Interviewer: What is the target, and where does the binder meet it?

Designer: It is a UrcA family protein from Burkholderiales. The binder, an antibody Fv, is modelled against a site made of helices, strand residues and loops, with both hydrophobic and charged side chains. Every structure and binding effect here comes from computation, with nothing measured.

Interviewer: The target's sequence is: MEAVSVQYMKIKSGLVWAGLWWALVPHANAVIGPYPTIRVKELPDPLRSVWVELKPEMTPMSHCAVAFDSHTDGEKMLIRCSIHIKMSAEGERRAMRYCEEKRAEKNIKAPCRLVQE

The starting design is: VH: EVQLVESGGGVVQPGRSLRLSCAASGFYFGLFDLHWVRQAPGKGLEWVAVISEDGDKKYYADSVKGRFTISRDNSKSTLYLQMNNLRAEDTAVYYCARDGFYYAPKDRYYGSILAYWGQGTLVTVSS VL: QSVLTQPPSVSAAPGQKVTISCSGSSSNLRRASVSWYQQLPGTAPKLLIYDNIHRRSGIPDRFSGSKSGTSATLGITGLQTGDEADYYCGTIEDSGTSYVFGGGTKLTVL

Backbone model:
Amino acid sequence: MEAVSVQYMKIKSGLVWAGLWWALVPHANAVIGPYPTIRVKELPDPLRSVWVELKPEMTPMSHCAVAFDSHTDGEKMLIRCSIHIKMSAEGERRAMRYCEEKRAEKNIKAPCRLVQE
Amino acid sequence: EVQLVESGGGVVQPGRSLRLSCAASGFYFGLFDLHWVRQAPGKGLEWVAVISEDGDKKYYADSVKGRFTISRDNSKSTLYLQMNNLRAEDTAVYYCARDGFYYAPKDRYYGSILAYWGQGTLVTVSS
Amino acid sequence: QSVLTQPPSVSAAPGQKVTISCSGSSSNLRRASVSWYQQLPGTAPKLLIYDNIHRRSGIPDRFSGSKSGTSATLGITGLQTGDEADYYCGTIEDSGTSYVFGGGTKLTVL
Repeated sequence: MEAVSVQYMKIKSGLVWAGLWWALVPHANAVIGPYPTIRVKELPDPLRSVWVELKPEMTPMSHCAVAFDSHTDGEKMLIRCSIHIKMSAEGERRAMRYCEEKRAEKNIKAPCRLVQE
Repeated sequence: EVQLVESGGGVVQPGRSLRLSCAASGFYFGLFDLHWVRQAPGKGLEWVAVISEDGDKKYYADSVKGRFTISRDNSKSTLYLQMNNLRAEDTAVYYCARDGFYYAPKDRYYGSILAYWGQGTLVTVSS
Repeated sequence: QSVLTQPPSVSAAPGQKVTISCSGSSSNLRRASVSWYQQLPGTAPKLLIYDNIHRRSGIPDRFSGSKSGTSATLGITGLQTGDEADYYCGTIEDSGTSYVFGGGTKLTVL
């Protein structure tokens, strides 16, 4: 569990007021698997290129989550990966949580999905 | 291949301004946070600034706050550093660097890694 | 304020092993994700090790990283003359917004 990263979001980072949003984010933490998925071949080219670049650093326990409202506009896309986590299920939860947090910041409408080969 | 090419360095007098550019290619620019790092001649690396992928968040080293402004133009795949009120201690090679791999937790808190660097551009501030 | 301290220099003969330490103020480095960078003469820095212990893909396994408490260590075995360079540790500060480098260590291969 990566409760440490949530606690680390400090007053001076501009996430202080997201602390109220953080209290609402426990609903995102309640998103329990199975998580929605998307295949690598269905990714927009920018996101697939990041996944391919990161792949050599990944293990079978590593997971990536993506969200996008565009296939061409990178500002309407995001990817977050959990690598070097010893438990696959925990890796999935972390990737999804960080993706949903960033999705909220970027106002991306499509939900986060786990990448599968 | 990922490429970062800095430009705009030169010799300027104290108190003057200079704008550096970093042209990026070989990757989708709008997906990555970007940094400026400098190195005075014969000295170590000093982190200068970071800008988020969408330009919304900017952070600076204390030594440059109020004088330097980081910015980006994603449509031109270009990172900028506006340096005002330059001082002799700003003399350095300035590198741009792409923040590393997209993994959780958030990049700024635990995962900031300077995986790709440009060749640098020299700024000399002297009378 | 966090400062990462490295020895200014280390030296050893080809084929030998060296270690380069990186220590910081206690609480900052204890939780930190430490990276190691190599800077060959006249070139930009290159990432070797990230997240304390993980070699970047393509880096030889004679480079290793470790971290214990408030100290991180870069180990290099089987030294080659091409390893002669400056080495820096780096980490994000506790605030989560600033990055910091150690002062650097010059490795001489005699």

Numbering is sequential along each chain, with binder residues marked VH or VL. The starting design is the baseline until something beats it.

The first round is VH Glu53Asp + Pro105Gly + Tyr109Asn + VL His54Asn. VH Glu53 forms salt bridges with target Lys102 and Lys106, VH Pro105 grazes target Tyr98, VH Tyr109 rests on target Tyr8, and VL His54 on target His84. What does this do to affinity?

Designer: Nothing meaningful; predicted affinity holds steady, and the baseline stays. VH Asp53 keeps both bridges and VL Asn54 still meets target His84. The pose shifts, and VH Gly105's backbone hydrogen-bonds to target Arg94, but the target Tyr8 contact and VH Ala104's backbone bond to target Cys81 disappear. Gains and losses may cancel.

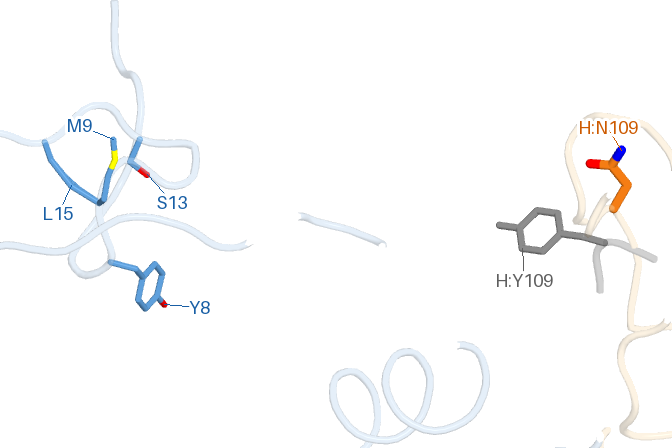
VH Tyr109Asn with target Tyr8 and Met9, showing the old side chain in gray, the new in orange and target residues in blue. Here and below, any dashes link polar atoms that lie close in one sampled model; the discussion ignores those that don't recur across predictions.

Interviewer: VH Leu31 nestles against target Pro46, Leu47, Gly74 and Met77, while VL Asp94 brushes target Tyr8 and Lys10. If VH Leu31Gln + VL Asp94Met were built, would it beat the baseline?

Designer: Probably not; it is predicted to fall far short. No reliable pose emerges. Polar glutamine may suit that hydrophobic patch poorly, though the two substitutions cannot be separated.

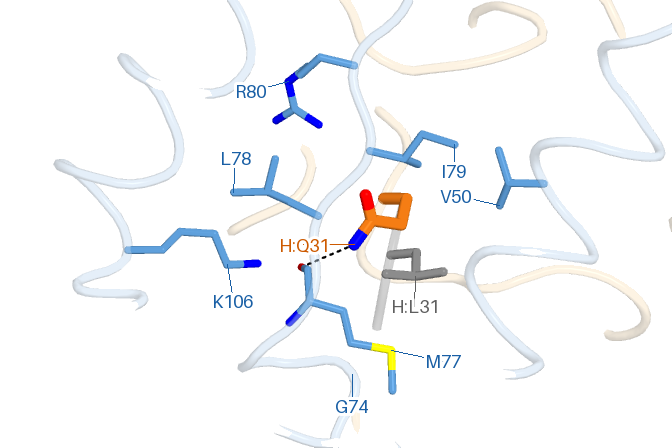
VH Leu31Gln with target Val50, Gly74 and Met77.

Interviewer: VH Leu31Pro + Glu53Pro + Tyr109Trp + VL Ser95Thr replaces that same leucine, the glutamate bridging the target lysines, the tyrosine on target Tyr8 and a serine grazing target Lys10. Does it tend to improve or spoil binding?

Designer: It is predicted to spoil it badly, again leaving no trustworthy pose. Proline cannot form salt bridges and restricts the backbone, so it may disturb both loops.

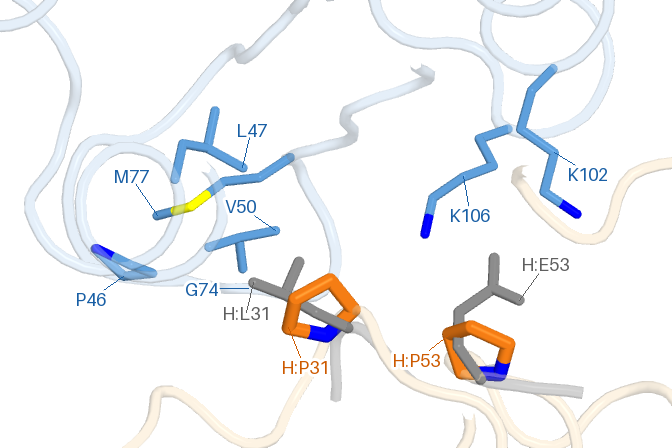
VH Leu31Pro + Glu53Pro with target Pro46, Leu47, Lys102 and Lys106.

Interviewer: VH Tyr28 lies against target Asp45, Pro46 and Ser49, and VH Lys57 pairs with target Glu105. VL Ser57's backbone bonds to target Glu57, and VL Asp94 skims target Tyr8 and Lys10. What does VH Tyr28Asp + Lys57His + VL Ser57Val + Asp94Thr do?

Designer: It sharply lowers predicted affinity, and the complex is too uncertain to describe. Losing a ring, placing an acid near target Asp45 and weakening a charge pair could all contribute.

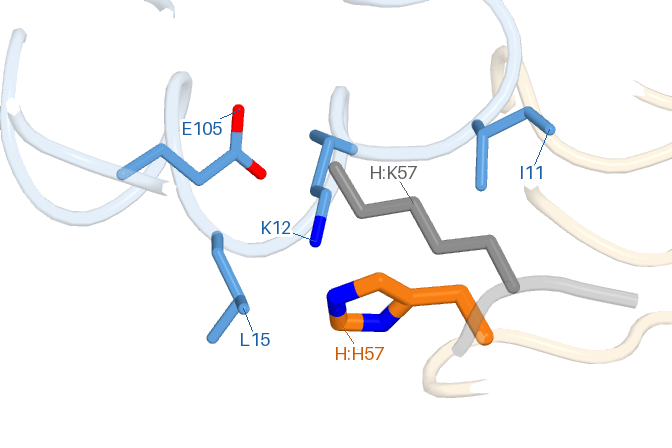
VH Lys57His with target Glu105, Ile11 and Lys12.

Interviewer: Take VH Glu53Asp + Asp54Thr + Pro105Gly + VL Tyr99Ser. The glutamate bridges the target lysines and the proline grazes target Tyr98; the other two lack lasting contacts. Would it beat the baseline?

Designer: Most likely, yes; predicted binding improves, making this the new baseline. VH Asp53 keeps both bridges, VH Thr54 leans on target Lys106, and VH Gly105 skims target Ile83 through Ile85 and Arg94. VL Ser99 makes no stable contact. In the shifted pose, VH Tyr102 gains packing against target Leu54 and Cys81, though its loop loses other contacts.

The substitutions at VH 53 and 105 also appeared in the neutral first round. That makes the threonine contact a plausible contributor, but nothing isolates it.

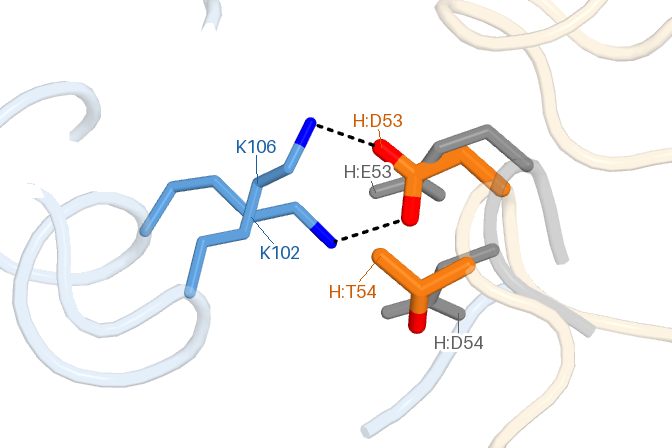
VH Glu53Asp + Asp54Thr with target Lys102 and Lys106.

Interviewer: VH Phe101 now sits against target Val50, Leu54 and Cys81, and VH Tyr109 only brushes target Tyr8. Does VH Phe101Val + Tyr109Asn tend to improve or spoil binding?

Designer: It improves it in the predictions, and both substitutions carry forward. VH Val101 makes a backbone-to-backbone hydrogen bond with target Cys81, while VH Asn109 has no lasting partner. The pose moves, VH Gly30's backbone bonds to target Lys106 and VH Ala104 meets target His84, although VH Asp53 nears the like-charged target Glu105. Valine is smaller and favors extended backbones, which may help the loop lie along the target strand.

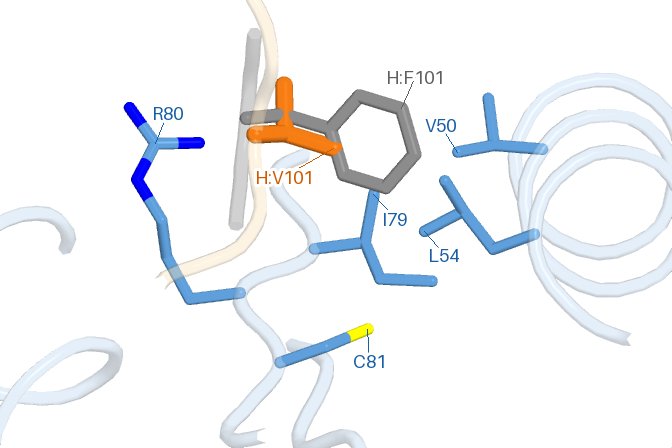
VH Phe101Val with target Val50, Leu54, Ile79 and Cys81.

Interviewer: VH Arg108 has no stable contact, while VH Tyr110 rests on and hydrogen-bonds to target Tyr98. What does VH Arg108Trp + Tyr110Leu do to affinity?

Designer: Computed affinity holds steady, so neither is kept. The tryptophan meets target Arg97 and the leucine target Tyr8, but VH Asp107 loses a salt bridge to target Arg97. The shifted loop seems to trade one set of contacts for another.

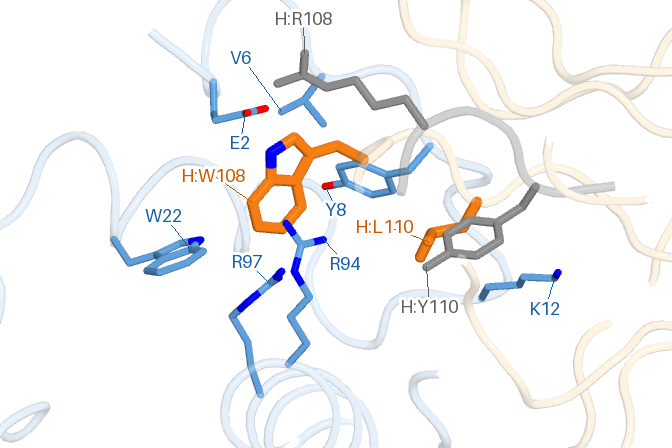
VH Arg108Trp + Tyr110Leu with target Tyr8, Arg94 and Arg97.

Interviewer: VL Ser27 has no regular partner, and VL Asp94 now grazes target Glu2 and Ala3. Would VL Ser27Arg + Asp94Glu outdo the baseline?

Designer: Probably not; they are predicted to be even. Neither new residue holds onto the target, which may explain it. Elsewhere, VH Arg108 gains a salt bridge to target Glu101 as other polar contacts lapse.

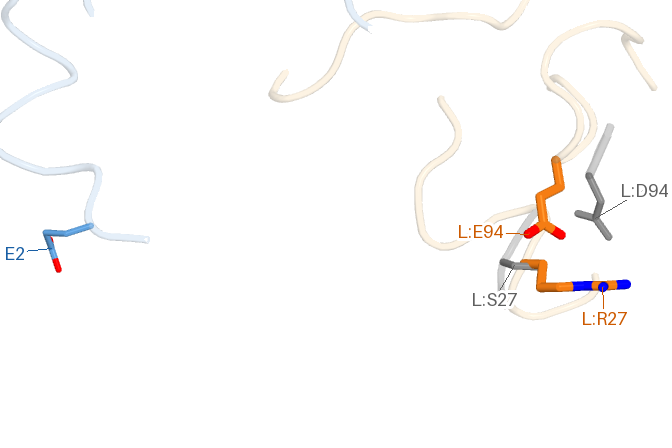
VL Ser27Arg + Asp94Glu with target Glu2.

Interviewer: VH Arg108Ile + VL Arg56Gln removes two arginines, the first without steady contact, the second just reaching target Glu57. Does it tend to help or hurt?

Designer: It hurts predicted binding and is dropped. Those positions' own contacts are unchanged and don't explain it. The effect may be indirect: the pose shifts, VH Asp107 loses its bridges to target Arg94 and Arg97, and VL Ser57 leaves target Pro56.

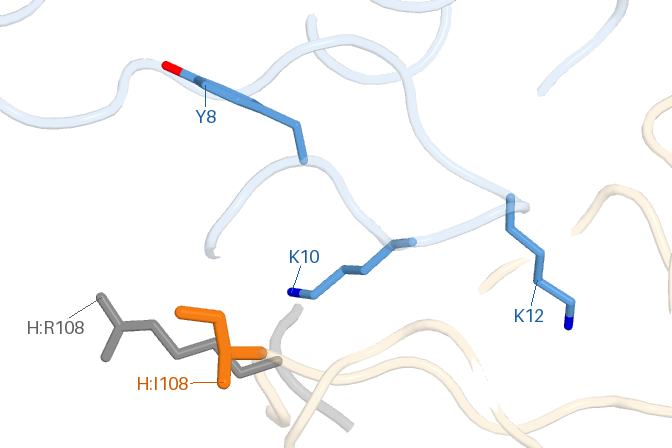
VH Arg108Ile with target Tyr8, Lys10 and Lys12.

Interviewer: VH Phe32 presses against target Val50, and VH Tyr110 engages target Tyr98. What does VH Phe32Gln + Tyr110Asn do to affinity?

Designer: It lowers predicted affinity. The glutamine scarcely reaches target Val50, the asparagine finds no partner, and VH Val101 loses its backbone bond to target Cys81. Since VH Tyr110 was replaced earlier without net cost, the phenylalanine is the likelier loss, though that is an inference.

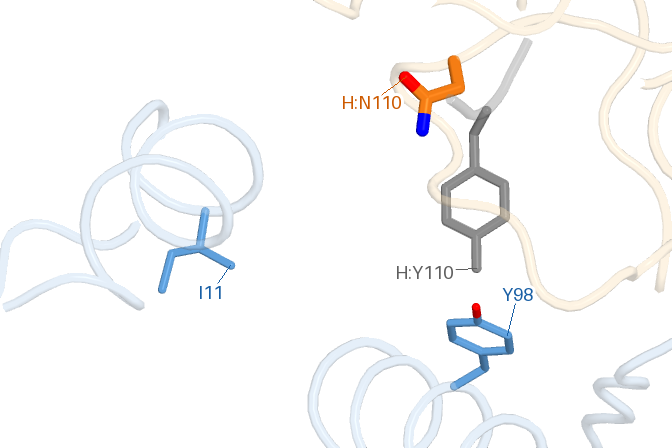
VH Tyr110Asn with target Ile11 and Tyr98.

Interviewer: VH Tyr28 rests on target Pro46, and VL Arg56 brushes target Glu57. Assuming VH Tyr28Val + VL Arg56Asn were built, would it beat the baseline?

Designer: Probably not; it is expected to fall short. Both contacts survive, but neighboring VH Leu31 loses target Pro46, and packing on target His84 and Tyr98 is reduced. The ring may support its loop. However, both rounds replacing VL Arg56 fare worse, so that arginine may matter too.

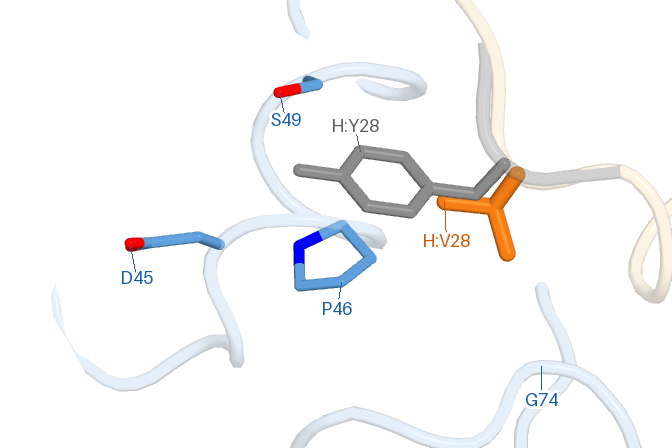
VH Tyr28Val with target Asp45, Pro46 and Ser49.

Interviewer: VH Tyr116 lies against target Glu53 and hydrogen-bonds to it, while VL Gly96 skims target Ala3, Val4 and Ser5. Does VH Tyr116Asn + VL Gly96Val improve or spoil binding?

Designer: It seems to do neither in the predictions, so the baseline stands. The asparagine only grazes target Glu53, and the valine target Gln7. New contacts in the shifted pose, including VH Tyr28 with target Ser49, may offset the lost bond.

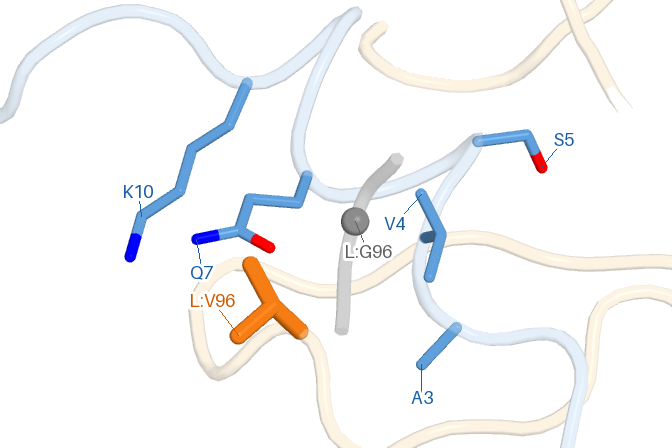
VL Gly96Val with target Ala3, Val4, Ser5 and Gln7.

Interviewer: What does VH Phe32Leu + Tyr116Phe do, given that these rings meet target Val50 and Glu53, respectively?

Designer: It greatly lowers predicted affinity. VH Leu32 makes no lasting contact, and VH Phe116 still touches target Glu53 but lacks the hydroxyl to bond with it. Losing that bond was tolerated in the previous round, so suspicion again falls on VH 32, where hydrophobicity without the ring's reach may be insufficient.

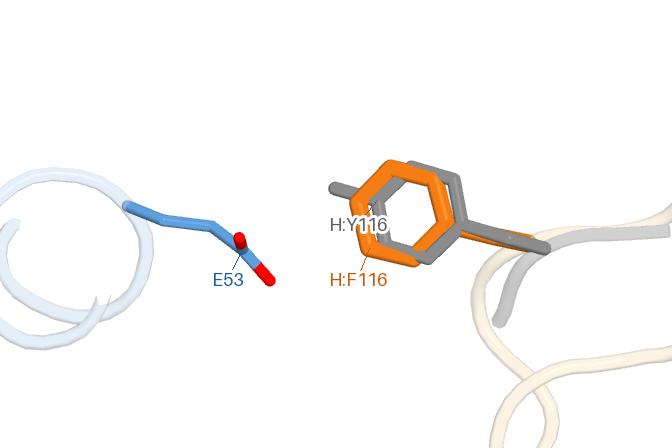
VH Tyr116Phe with target Glu53.

Interviewer: Neither VH Asp99 nor VH Gly100 touches the target consistently. Would VH Asp99Thr + Gly100Thr beat the baseline?

Designer: Most likely, yes; modelled binding improves, and this becomes the baseline. VH Thr99 has no steady contact and VH Thr100 merely brushes target Leu54, but the pose changes. VH Val101 gains target Ile79, VH Tyr102 gains target Glu57, and VH Gly105 bonds backbone to backbone with target Ile83, while VH Tyr110 releases target Tyr98. The beta-branched threonines may favor an extended loop that pairs with the strand.

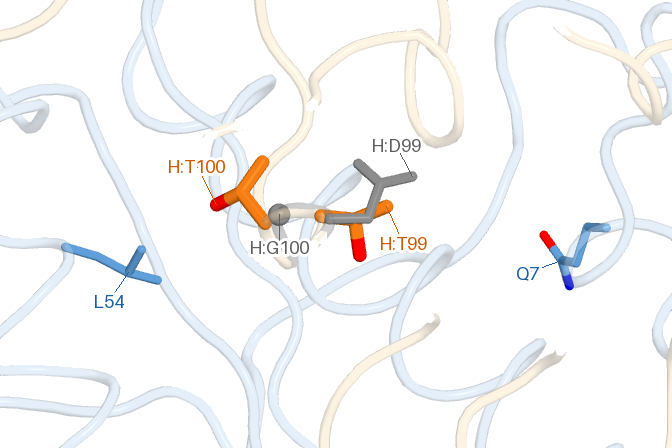
VH Asp99Thr + Gly100Thr with target Gln7 and Leu54.

Interviewer: VH Lys106 grazes target Arg94, and VL His54 rests on target His84. Does VH Lys106Gly + VL His54Asn tend to improve or spoil binding?

Designer: Neither, by prediction, so it is not kept. The glycine gives up a marginal contact and the asparagine retains target His84, which probably leaves little changed.

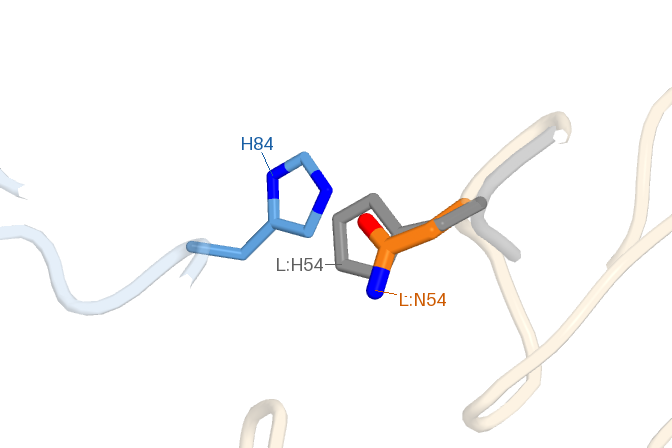
VL His54Asn with target His84.

Interviewer: VH Ala115Pro + VL His54Asn changes that same partner of target His84, plus an alanine without stable contacts. What happens to affinity?

Designer: Predicted affinity stays about level, and the baseline remains. The proline makes no lasting contact, and the asparagine again meets target His84, suggesting that this contact needs no ring.

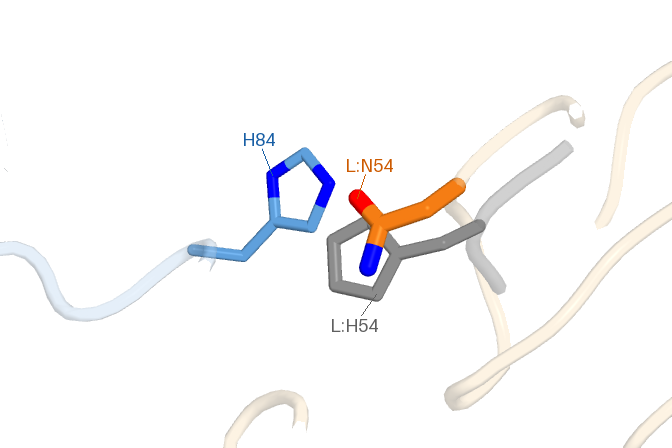
VL His54Asn beside target His84.

Interviewer: Which design comes out best overall?

Designer: The one carrying VH Glu53Asp + Asp54Thr + Asp99Thr + Gly100Thr + Phe101Val + Pro105Gly + Tyr109Asn + VL Tyr99Ser. It is predicted to bind far better than the start, with a confidently modelled interface.

Its sequence is: VH: EVQLVESGGGVVQPGRSLRLSCAASGFYFGLFDLHWVRQAPGKGLEWVAVISDTGDKKYYADSVKGRFTISRDNSKSTLYLQMNNLRAEDTAVYYCARTTVYYAGKDRNYGSILAYWGQGTLVTVSS VL: QSVLTQPPSVSAAPGQKVTISCSGSSSNLRRASVSWYQQLPGTAPKLLIYDNIHRRSGIPDRFSGSKSGTSATLGITGLQTGDEADYYCGTIEDSGTSSVFGGGTKLTVL

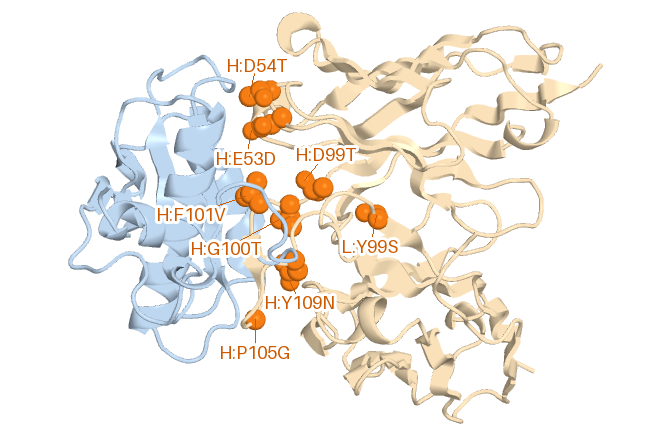
The whole final complex, with the target pale blue, the binder pale orange and side chains that differ from the start as orange spheres.

Interviewer: So what does this target want from a binder?

Designer: The predictions favor a third VH binding loop that pairs with the target strand, with VH Val101, Tyr103 and Gly105 supplying backbone bonds to target Cys81 and Ile83. Beta-branched residues at VH 99 through 101 and glycine at VH 105 appear to suit this, though none was tested alone. Aromatic VH Tyr102 and Tyr103 add packing against target Leu54 and Tyr98, respectively.

Around that core, they favor hydrophobic bulk: VH Tyr28 and Leu31 at the target's Pro46 patch, and VH Phe32 on target Val50. Charges are complementary, with an acid at VH 53 for target Lys102 and Lys106, threonine beside it, VH Lys57 for target Glu105 and VH Arg98 for target Glu53. VL Tyr50 hydrogen-bonds to target Glu57 and His84, while VL 54 accepts histidine or asparagine.

They disfavor combinations that remove the rings at VH 28 or 32, put glutamine or proline at VH 31, sacrifice the charges at VH 53 or 57, or replace VL Arg56.